# Recognizing a mixed charged and nonpolar surface on a DUF551 protein

A surface that mixes nonpolar side chains with charges of both signs poses an awkward problem: a partner must cover the greasy parts without stranding charged groups away from water. The target here, a DUF551 domain-containing protein from the Acinetobacter calcoaceticus/baumannii complex (possibly one domain of it), presented such a surface across strands, loops and helices. All structures and outcomes came from computational prediction, and none was confirmed by experiment.

Target sequence: MTDLNKEREAFLNTFQYYKGRRDIIFSHEHELFMTRSNNPSEIAQKEISNMNSRWDAWLRCAKHRDAELEKAKAQAVPEWISVDDRMPESLRNVLVLIDANPVKNQNQMVAHFIPKFTEEYHGDDDWYDYDEDRGCGYVKEGWYANTAYIGDEYSSYFIEEKVTHWTPLKEASESGAEG

Starting binder, a 64-residue minibinder: MTDEQRRLPRRVMMAVMRDGAWGASFAQYDAGWAEAERLVESGEAADMSEEELYQRFLAAMEAQ

Modelled complex:
């Protein structure tokens, strides 16, 4: 997560001492500055101690910043749910992935699932599922993409491609939006 | 060790360096670090004071 080399270079740019670089090395294993000298002067010892105290504070801040950034990124990325794991509530609009590499997010659309024998079909053609017990036709089972909202109704069409994943659409929360 | 687990060994090493282990080699510091890492990863460090860990660090350095 945190790029130690990048942070070390940035830190050193703000901590101007040139002579210390000859006697001071950076240990990546310990994430600390160390002296090459077997017998450093009292001044060098204080300089290294002061440098490491400042570096410790710098590094802790950098790691905290990066952790907060990763948390924010995770909250912004939808949690994709496999249709093989569970299905959404029927007729609820969700964001779907259509037979796509989930990493690319190229085949996303808003859609809802219509279970078999749920919505009556009133079109002029033979495109329906017939329920012998009720004597009427129903919209075919499957996923339907929303294309437009016109007059209190959504215009939608059947998705013939395979829907692989879904995630809930963002809703207004009971207590308001949270970050 | 995780980044969080490294905080205690690092603080101990900083204290040892500050207190002037004059003439200590990198190998000695590495030995001290290895002991602190062992104690943290085994869970023993959770029951130790920072002073106790400091002394274990020094002892490992001196044994090198």
């Amino acid at each position: 997560m945190t790029d130690l080399n990048k942070e070390r270079e940035a830190f050193l740019n703000t901590f101007q001492y040139y002579k210390g670089r000859r006697d001071i090395i950076f240990s990546h294993e310990h994430e600390l500055f160390m002296t090459r000298s077997n017998n450093p002067s009292e001044i060098a010892q204080k300089e290294i101690s002061n440098m490491n105290s400042r570096w410790d504070a710098w590094l802790r801040c950098a790691k905290h910043r990066d952790a907060e950034l990763e948390k924010a990124k995770a909250q912004a990325v939808p949690e994709w749910i496999s249709v093989d794991d569970r299905m959404p509530e029927s007729l609820r609009n969700v964001l779907v992935l259509i037979d796509a590499n989930p990493v690319k997010n190229q085949n996303q659309m808003v859609a809802h699932f219509i279970p078999k024998f749920t919505e009556e079909y009133h079109g002029d053609d033979d495109w329906y599922d017939y329920d012998e017990d009720r004597g009427c036709g129903y919209v075919k089972e499957g996923w339907y993409a929303n294309t437009a909202y016109i007059g209190d109704e959504y215009s939608s069409y059947f998705i013939e491609e395979k829907v692989t994943h879904w995630t809930p659409l963002k809703e207004a929360s009971e207590s308001g939006a949270e970050g | 060790m995780t980044d969080e687990q490294r905080r205690l060994p690092r603080r101990v090493m900083m204290a040892v360096m500050r207190d002037g282990a004059w003439g200590a080699s990198f190998a000695q510091y590495d030995a001290g670090w290895a002991e602190a890492e062992r104690l943290v990863e085994s869970g023993e460090a959770a029951d130790m004071s920072e002073e106790e860990l400091y002394q274990r660090f020094l002892a490992a350095m001196e044994a090198q």

The binder engaged the site through two helices and their connecting loop. Its M13, M14 and F26 covered a nonpolar patch that included target I25, L32 and M34, while its R10 formed salt bridges with target E31 and D56. Each trial made swaps in the reference, the best binder so far.

## The charged rim and the nonpolar patch

In trial 1, D3→P/Y29→F was predicted to impair binding. Binder D3 had formed a salt bridge with target K63, and Y29 had rested on target M34. Proline removed the charge and phenylalanine the ring's hydroxyl. The variant could not be placed reliably on the target, leaving the responsible swap unknown.

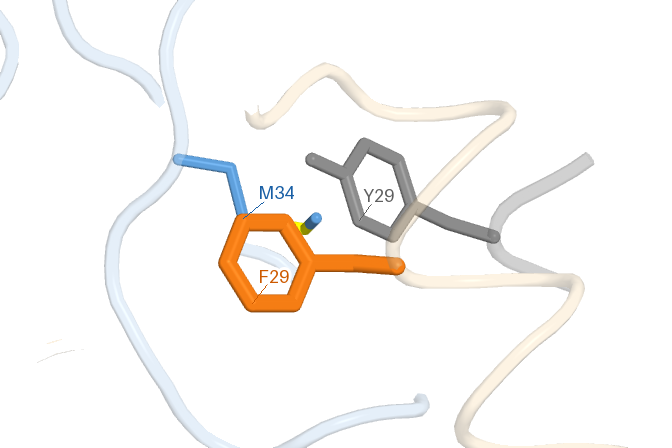
Y29→F beside target M34, with the old side chain gray, the new one orange and the target's residues blue. Dashes in these pictures mark polar contacts in a single prediction; the text follows the consensus of the predictions, so the two can differ.

With D3→S/M17→S in trial 2, computed binding went down. Serine could neither supply the charge facing target K63 nor match methionine's reach toward target M34. Either loss might have mattered, but no dependable model of the complex emerged.

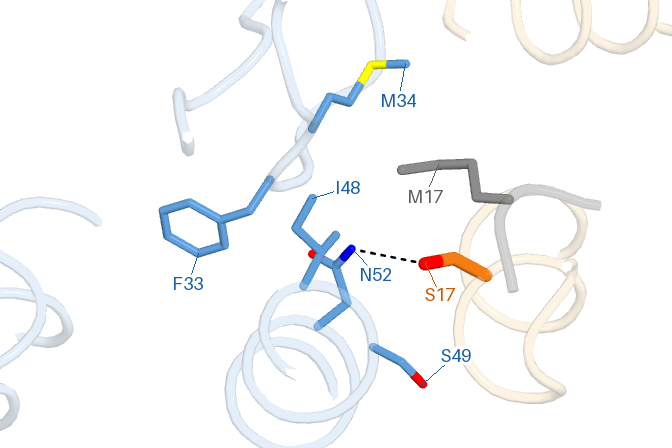
M17→S with target F33, M34, I48, S49 and N52.

Trial 3, R18→A/F26→Y/Y29→R, gave a lower predicted affinity. Binder R18 had lain against target S49, F26 against target I25, M34 and T35, and Y29 against target M34. The new placement was uncertain, though a hydroxyl and a charge beside the nonpolar patch could have been costly to shield from water. The starting design remained the reference.

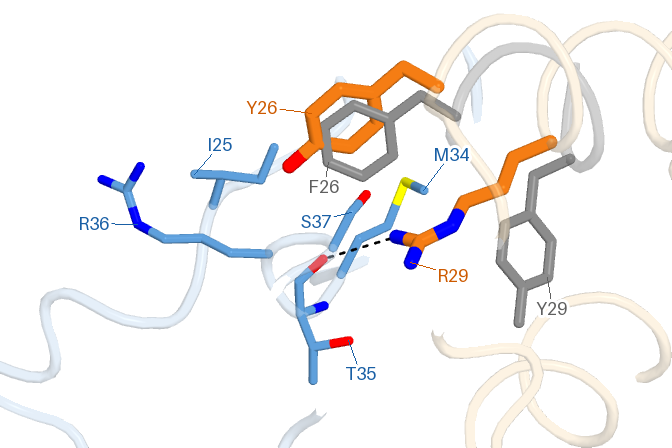
F26→Y and Y29→R with target I25, M34, T35, R36 and S37.

## The connecting loop and the flanking charges

Trial 4 introduced A21→G/W22→R/E37→K, and computed binding went up. Binder E37 had made no lasting contact, whereas K37 formed a salt bridge with target E29. In the loop, W22 had leaned on target P40 and Q45; its replacement only grazed target N39, P40 and E42, and G21 brushed target E42.

The interface also shifted. Binder S25 met target N38, D30 settled against target H30, and R10 hydrogen-bonded to that histidine's backbone. Binder M17 left target M34, F26 left target T35, and G23 lost its backbone hydrogen bond to target N38. Better charge matching was a plausible source of the gain, but no swap was isolated. All three entered the reference.

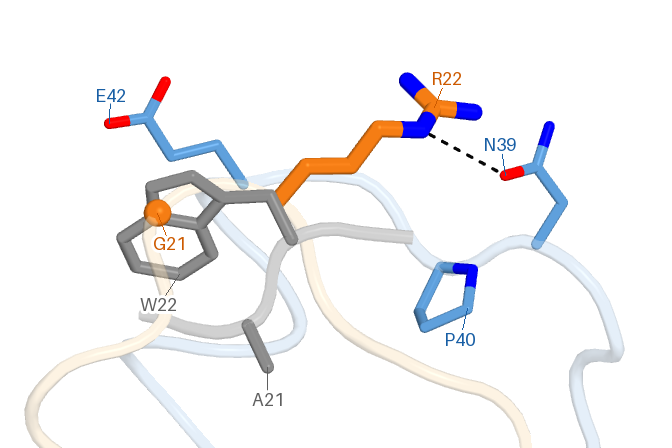
W22→R and A21→G near target N39, P40 and E42, with the old binder laid onto the new pose.

Predicted affinity was higher after D3→E/P9→M in trial 5. Binder E3 kept the salt bridge to target K63, and its longer chain also lay against that lysine. Position 9 had no persistent contact before or after, but removing a proline might have steadied the first helix. The gain came although binder R10 lost hydrogen bonds to the backbone of target H30 and E31, and binder R7 and R10 approached the like charges of target R60 and K63. Both swaps were carried forward.

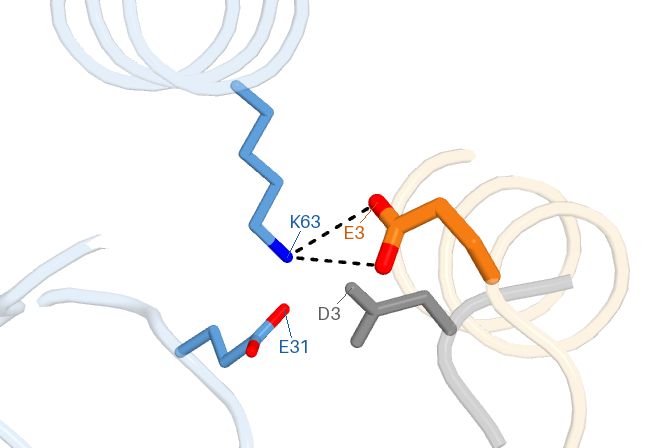
D3→E with target E31 and K63.

## The center of the interface

R10→N/M13→W/F26→L, in trial 6, was predicted to impair binding severely. Binder R10 had paired with target E31 and D56, which short, neutral asparagine could not do. Binder M13 had fitted against target H30, L32 and M34, and F26 against target I25, H30 and M34. Tryptophan might have crowded the patch and leucine underfilled it, but no reliable complex was available to show this.

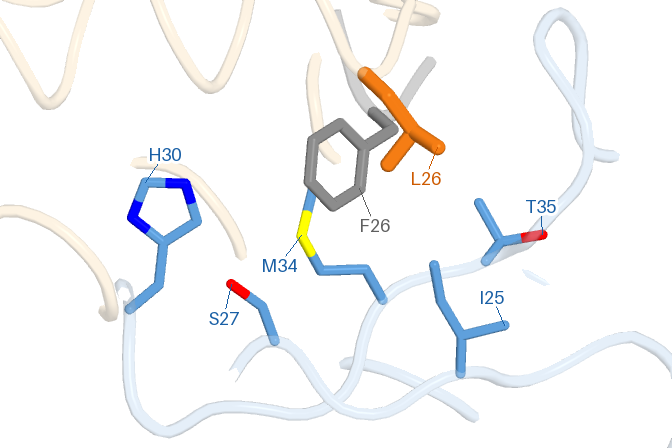
F26→L with target I25, S27, H30, M34 and T35.

Computed binding went down sharply in trial 7, with M14→R/D30→N. Binder M14 had nestled against target L32, N52 and D56, and D30 had hydrogen-bonded to target H30. Arginine could in principle pair with the target aspartate, but it would also bring charge next to the leucine. With the placement unresolved, this cost could not be separated from that of neutralizing D30.

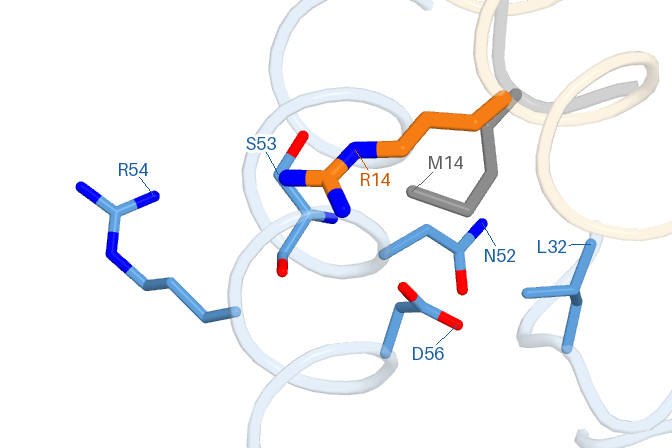
M14→R with target L32, N52, S53, R54 and D56, the variant laid onto the reference pose.

## Charged positions and their neighbors

Trial 8 combined R7→E/A24→L/K37→M and was predicted to impair binding. Binder R7 had sat near the like charge of target R60, and E7 turned that encounter into a salt bridge. Binder L24 made a backbone hydrogen bond with target N38, where alanine had only skimmed the surface, and M17 regained target M34.

Against these gains, M37 gave up the salt bridge to target E29, binder W33 lost its hydrogen bond to the same glutamate, and binder S25 left target N38. The losses around target E29 may have outweighed the new contacts.

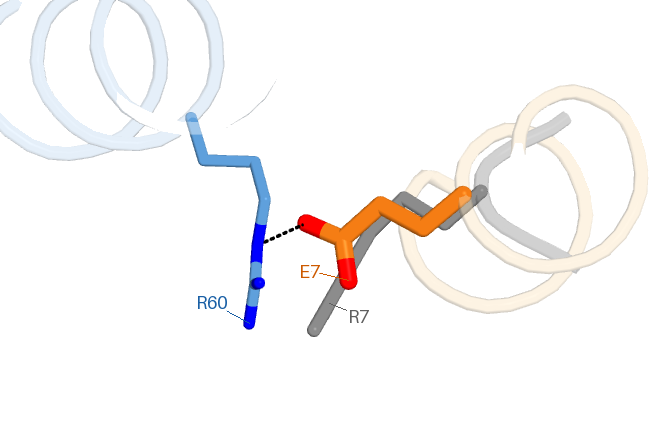
R7→E beside target R60.

For R7→L/R18→M/G21→H in trial 9, predicted affinity was much lower. Binder L7 made no lasting contact, although R11 now came near the like charge of target R60. Binder M18, like the arginine before it, scarcely reached target S49, and H21 formed a hydrogen bond involving backbone with target Q45. These contacts did not explain so large a drop; the loop may have needed glycine's flexibility.

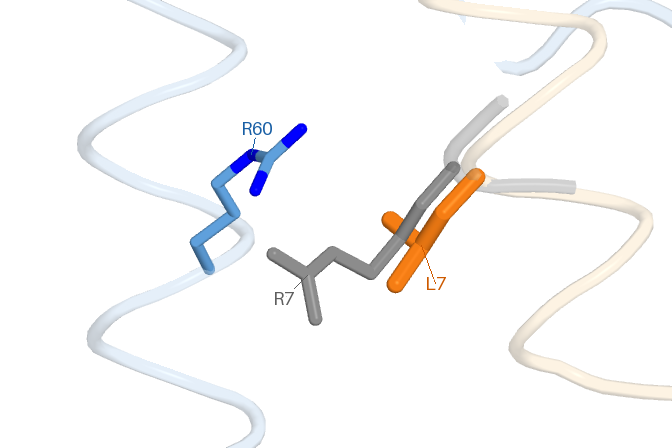
R7→L beside target R60.

In trial 10, R6→A/R10→N sent computed binding far down. Both binder arginines had formed salt bridges with target E31; R6 had also hydrogen-bonded to the backbone of target E29, and R10 had reached target D56. No trustworthy complex was found, consistent with these acids needing long, positive partners.

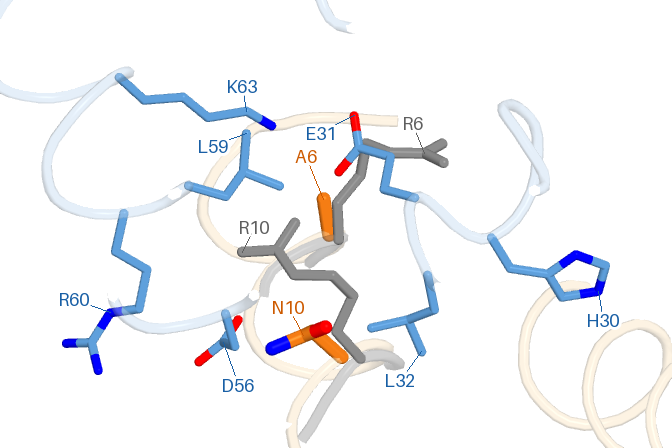
R10→N and R6→A with target H30, E31, L32, D56, L59, R60 and K63, the variant laid onto the reference pose.

## The second helix and the loop beside it

Trial 11, R7→A/Y29→D, was predicted to impair binding greatly. Alanine removed the like charge near target R60, but aspartate replaced a ring that had rested on target M34 and Q45 and hydrogen-bonded to the latter. The model was inconclusive about placement, though a small anion seemed a poor substitute for that broad surface.

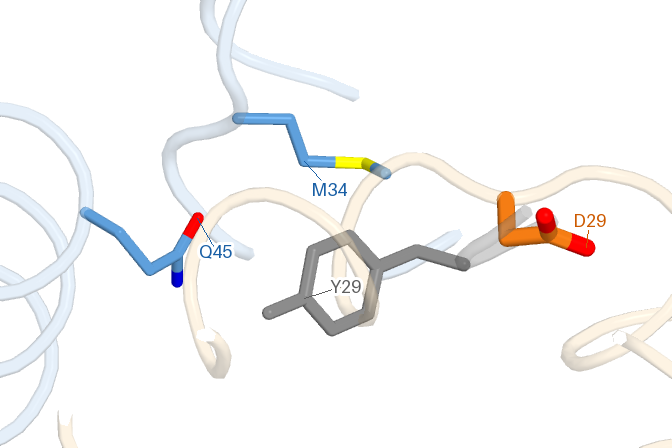
Y29→D with target M34 and Q45, the variant laid onto the reference pose.

G20→L/Y29→F, in trial 12, was predicted to improve binding. Binder F29 still lay against target Q45, without tyrosine's hydrogen bond or its contact with target M34. Position 20 made no regular contact as either residue, so the contacts did not account for the gain; leucine may have restrained the loop. The hydroxyl appeared dispensable here, suggesting that trial 1 reflected its proline or its different background. Both swaps joined the reference.

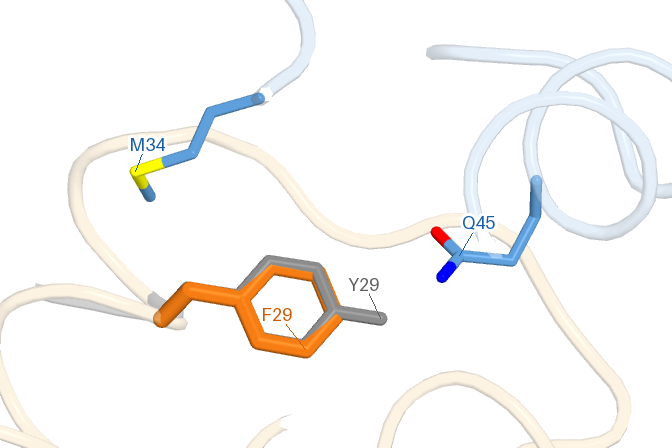
Y29→F with target M34 and Q45.

Predicted affinity was far lower with R6→Y/D30→T/W33→H in trial 13. Tyrosine removed binder R6's salt bridge to target E31. Binder D30 had hydrogen-bonded to target H30, while W33 had covered target E29 and H30 and hydrogen-bonded to the glutamate. All three swaps thus altered the grip on one short stretch of the target, which may explain why no convincing complex formed.

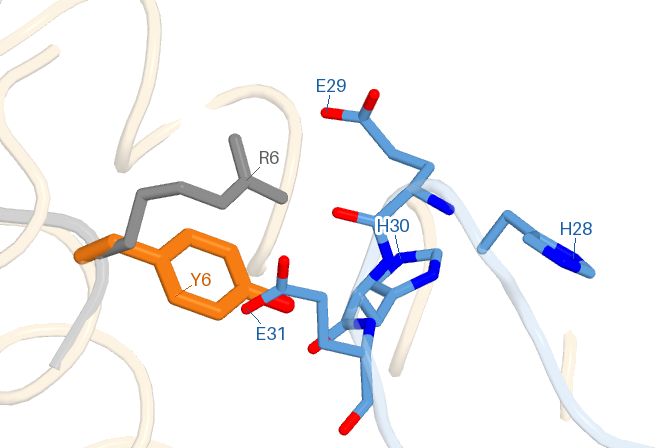
R6→Y with target H28, E29, H30 and E31, the variant laid onto the reference pose.

Trial 14 brought G21→F/G32→M, and computed binding went down steeply. Binder G21 had only brushed target E42, and G32 had no stable contact. The variant's placement was uncertain, and lost contacts offered little explanation. As in trial 9, a bulky residue at 21 might have distorted the loop.

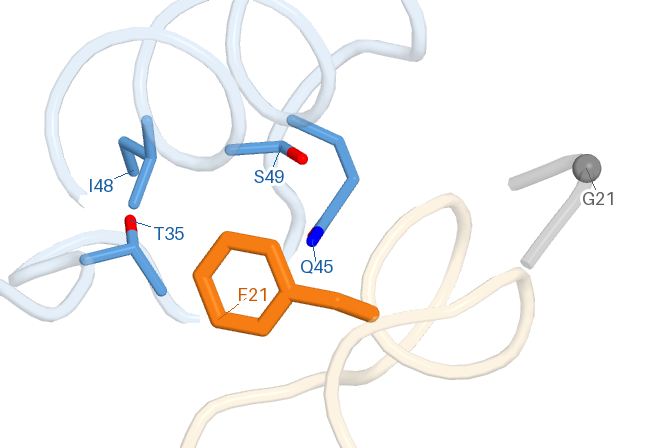
G21→F with target T35, Q45, I48 and S49, the variant laid onto the reference pose.

In trial 15, M17→N/D30→E gave a much lower predicted affinity. Binder M17 had lightly touched target F33, Q45, S49 and N52; asparagine lay against target Q45 and S49 and hydrogen-bonded to the former. Binder E30 kept the hydrogen bond to target H30 but approached the like charge of target E29, and binder R10 lost contact with target L59. Repulsion from the longer acid, or lost nonpolar bulk at 17, could have outweighed the new hydrogen bond.

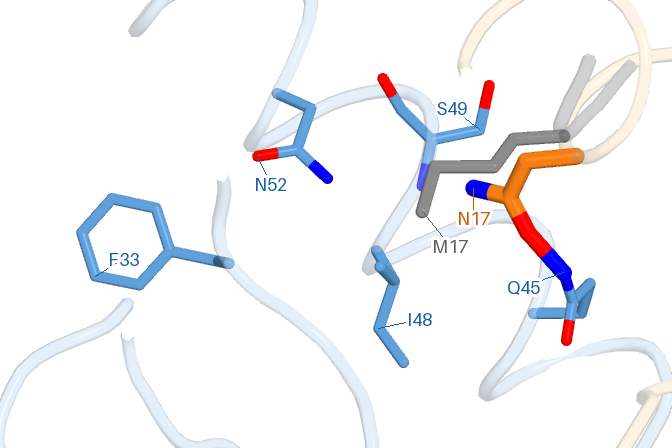
M17→N with target F33, Q45, I48, S49 and N52.

## Salt bridges around the nonpolar patch

E3→R/F26→L was predicted to impair binding heavily in trial 16. Binder E3 had paired with target K63, so arginine would have exchanged attraction for repulsion. Leucine removed the ring that covered target I25 and M34. The complex could not be modelled with confidence, and as in trial 6, the leucine's own share was unknown.

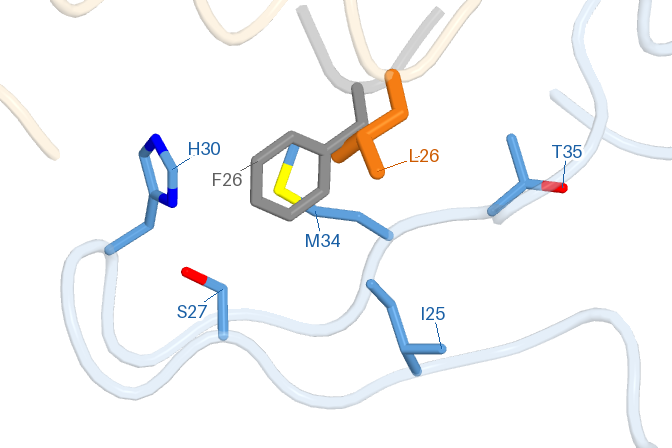
F26→L with target I25, S27, H30, M34 and T35.

With M14→R/K37→E in trial 17, computed binding went down by a wide margin. Arginine again replaced the binder methionine beside target L32, N52 and D56, while glutamate reversed the charge that had paired with target E29. Either could have contributed to the absence of a well-defined complex.

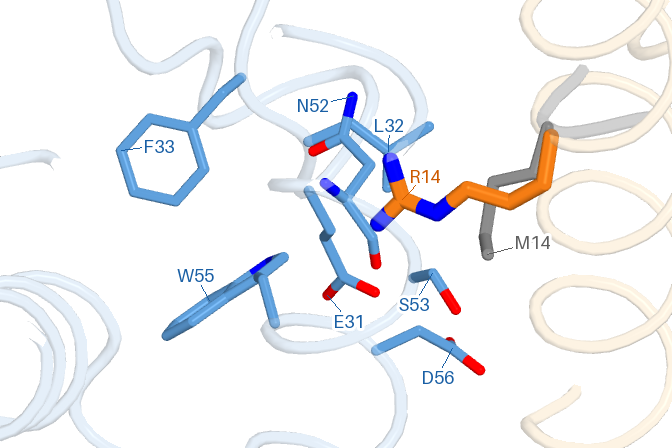
M14→R with target E31, L32, F33, N52, S53, W55 and D56, the variant laid onto the reference pose.

Trial 18, E3→D/R10→V, left predicted affinity far lower. Aspartate had already paired with target K63 in earlier references, which made valine the likelier cause, although the new placement was unreliable. Valine lacked both the charge that binder R10 offered to target E31 and D56 and the long chain it laid along target L32 and L59.

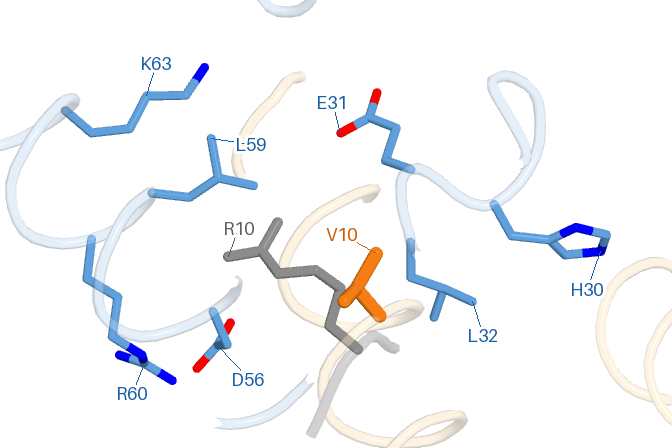
R10→V with target H30, E31, L32, D56, L59, R60 and K63.

## What the site favored

The best design was the reference from trial 12, carrying D3→E/P9→M/G20→L/A21→G/W22→R/Y29→F/E37→K. Its predicted affinity was far higher than that of the start, and its interface was modelled with confidence.

Final binder: MTEEQRRLMRRVMMAVMRDLGRGASFAQFDAGWAEAKRLVESGEAADMSEEELYQRFLAAMEAQ

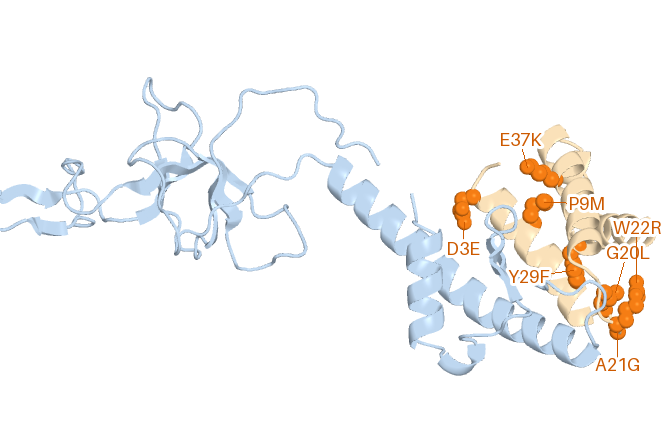
The final complex, with the target pale blue, the binder pale orange and the side chains that differ from the start as orange spheres.

Since swaps always came in groups, the preferences at individual positions remained inferences. The predictions favored a nonpolar center, with binder M13 and M14 over target L32, F26 over target I25 and M34, and an aromatic ring at 29 against target Q45. Around it they favored matched charges: binder arginines at 6 and 10 for target E31, the latter also reaching target D56, an acid at 3 for target K63, and lysine at 37 for target E29. The short acid of binder D30 and the broad ring of W33 suited target H30 and E29.

The predictions disfavored designs that removed or reversed those charges, put charge at binder positions 14 or 29, replaced F26, or added bulk at 21. New polar contacts did not compensate for accompanying changes, and variants that relieved the apparent repulsion between binder R7 and target R60 still fell short. Overall, the predictions favored keeping the nonpolar patch covered while pairing the charges along its rim.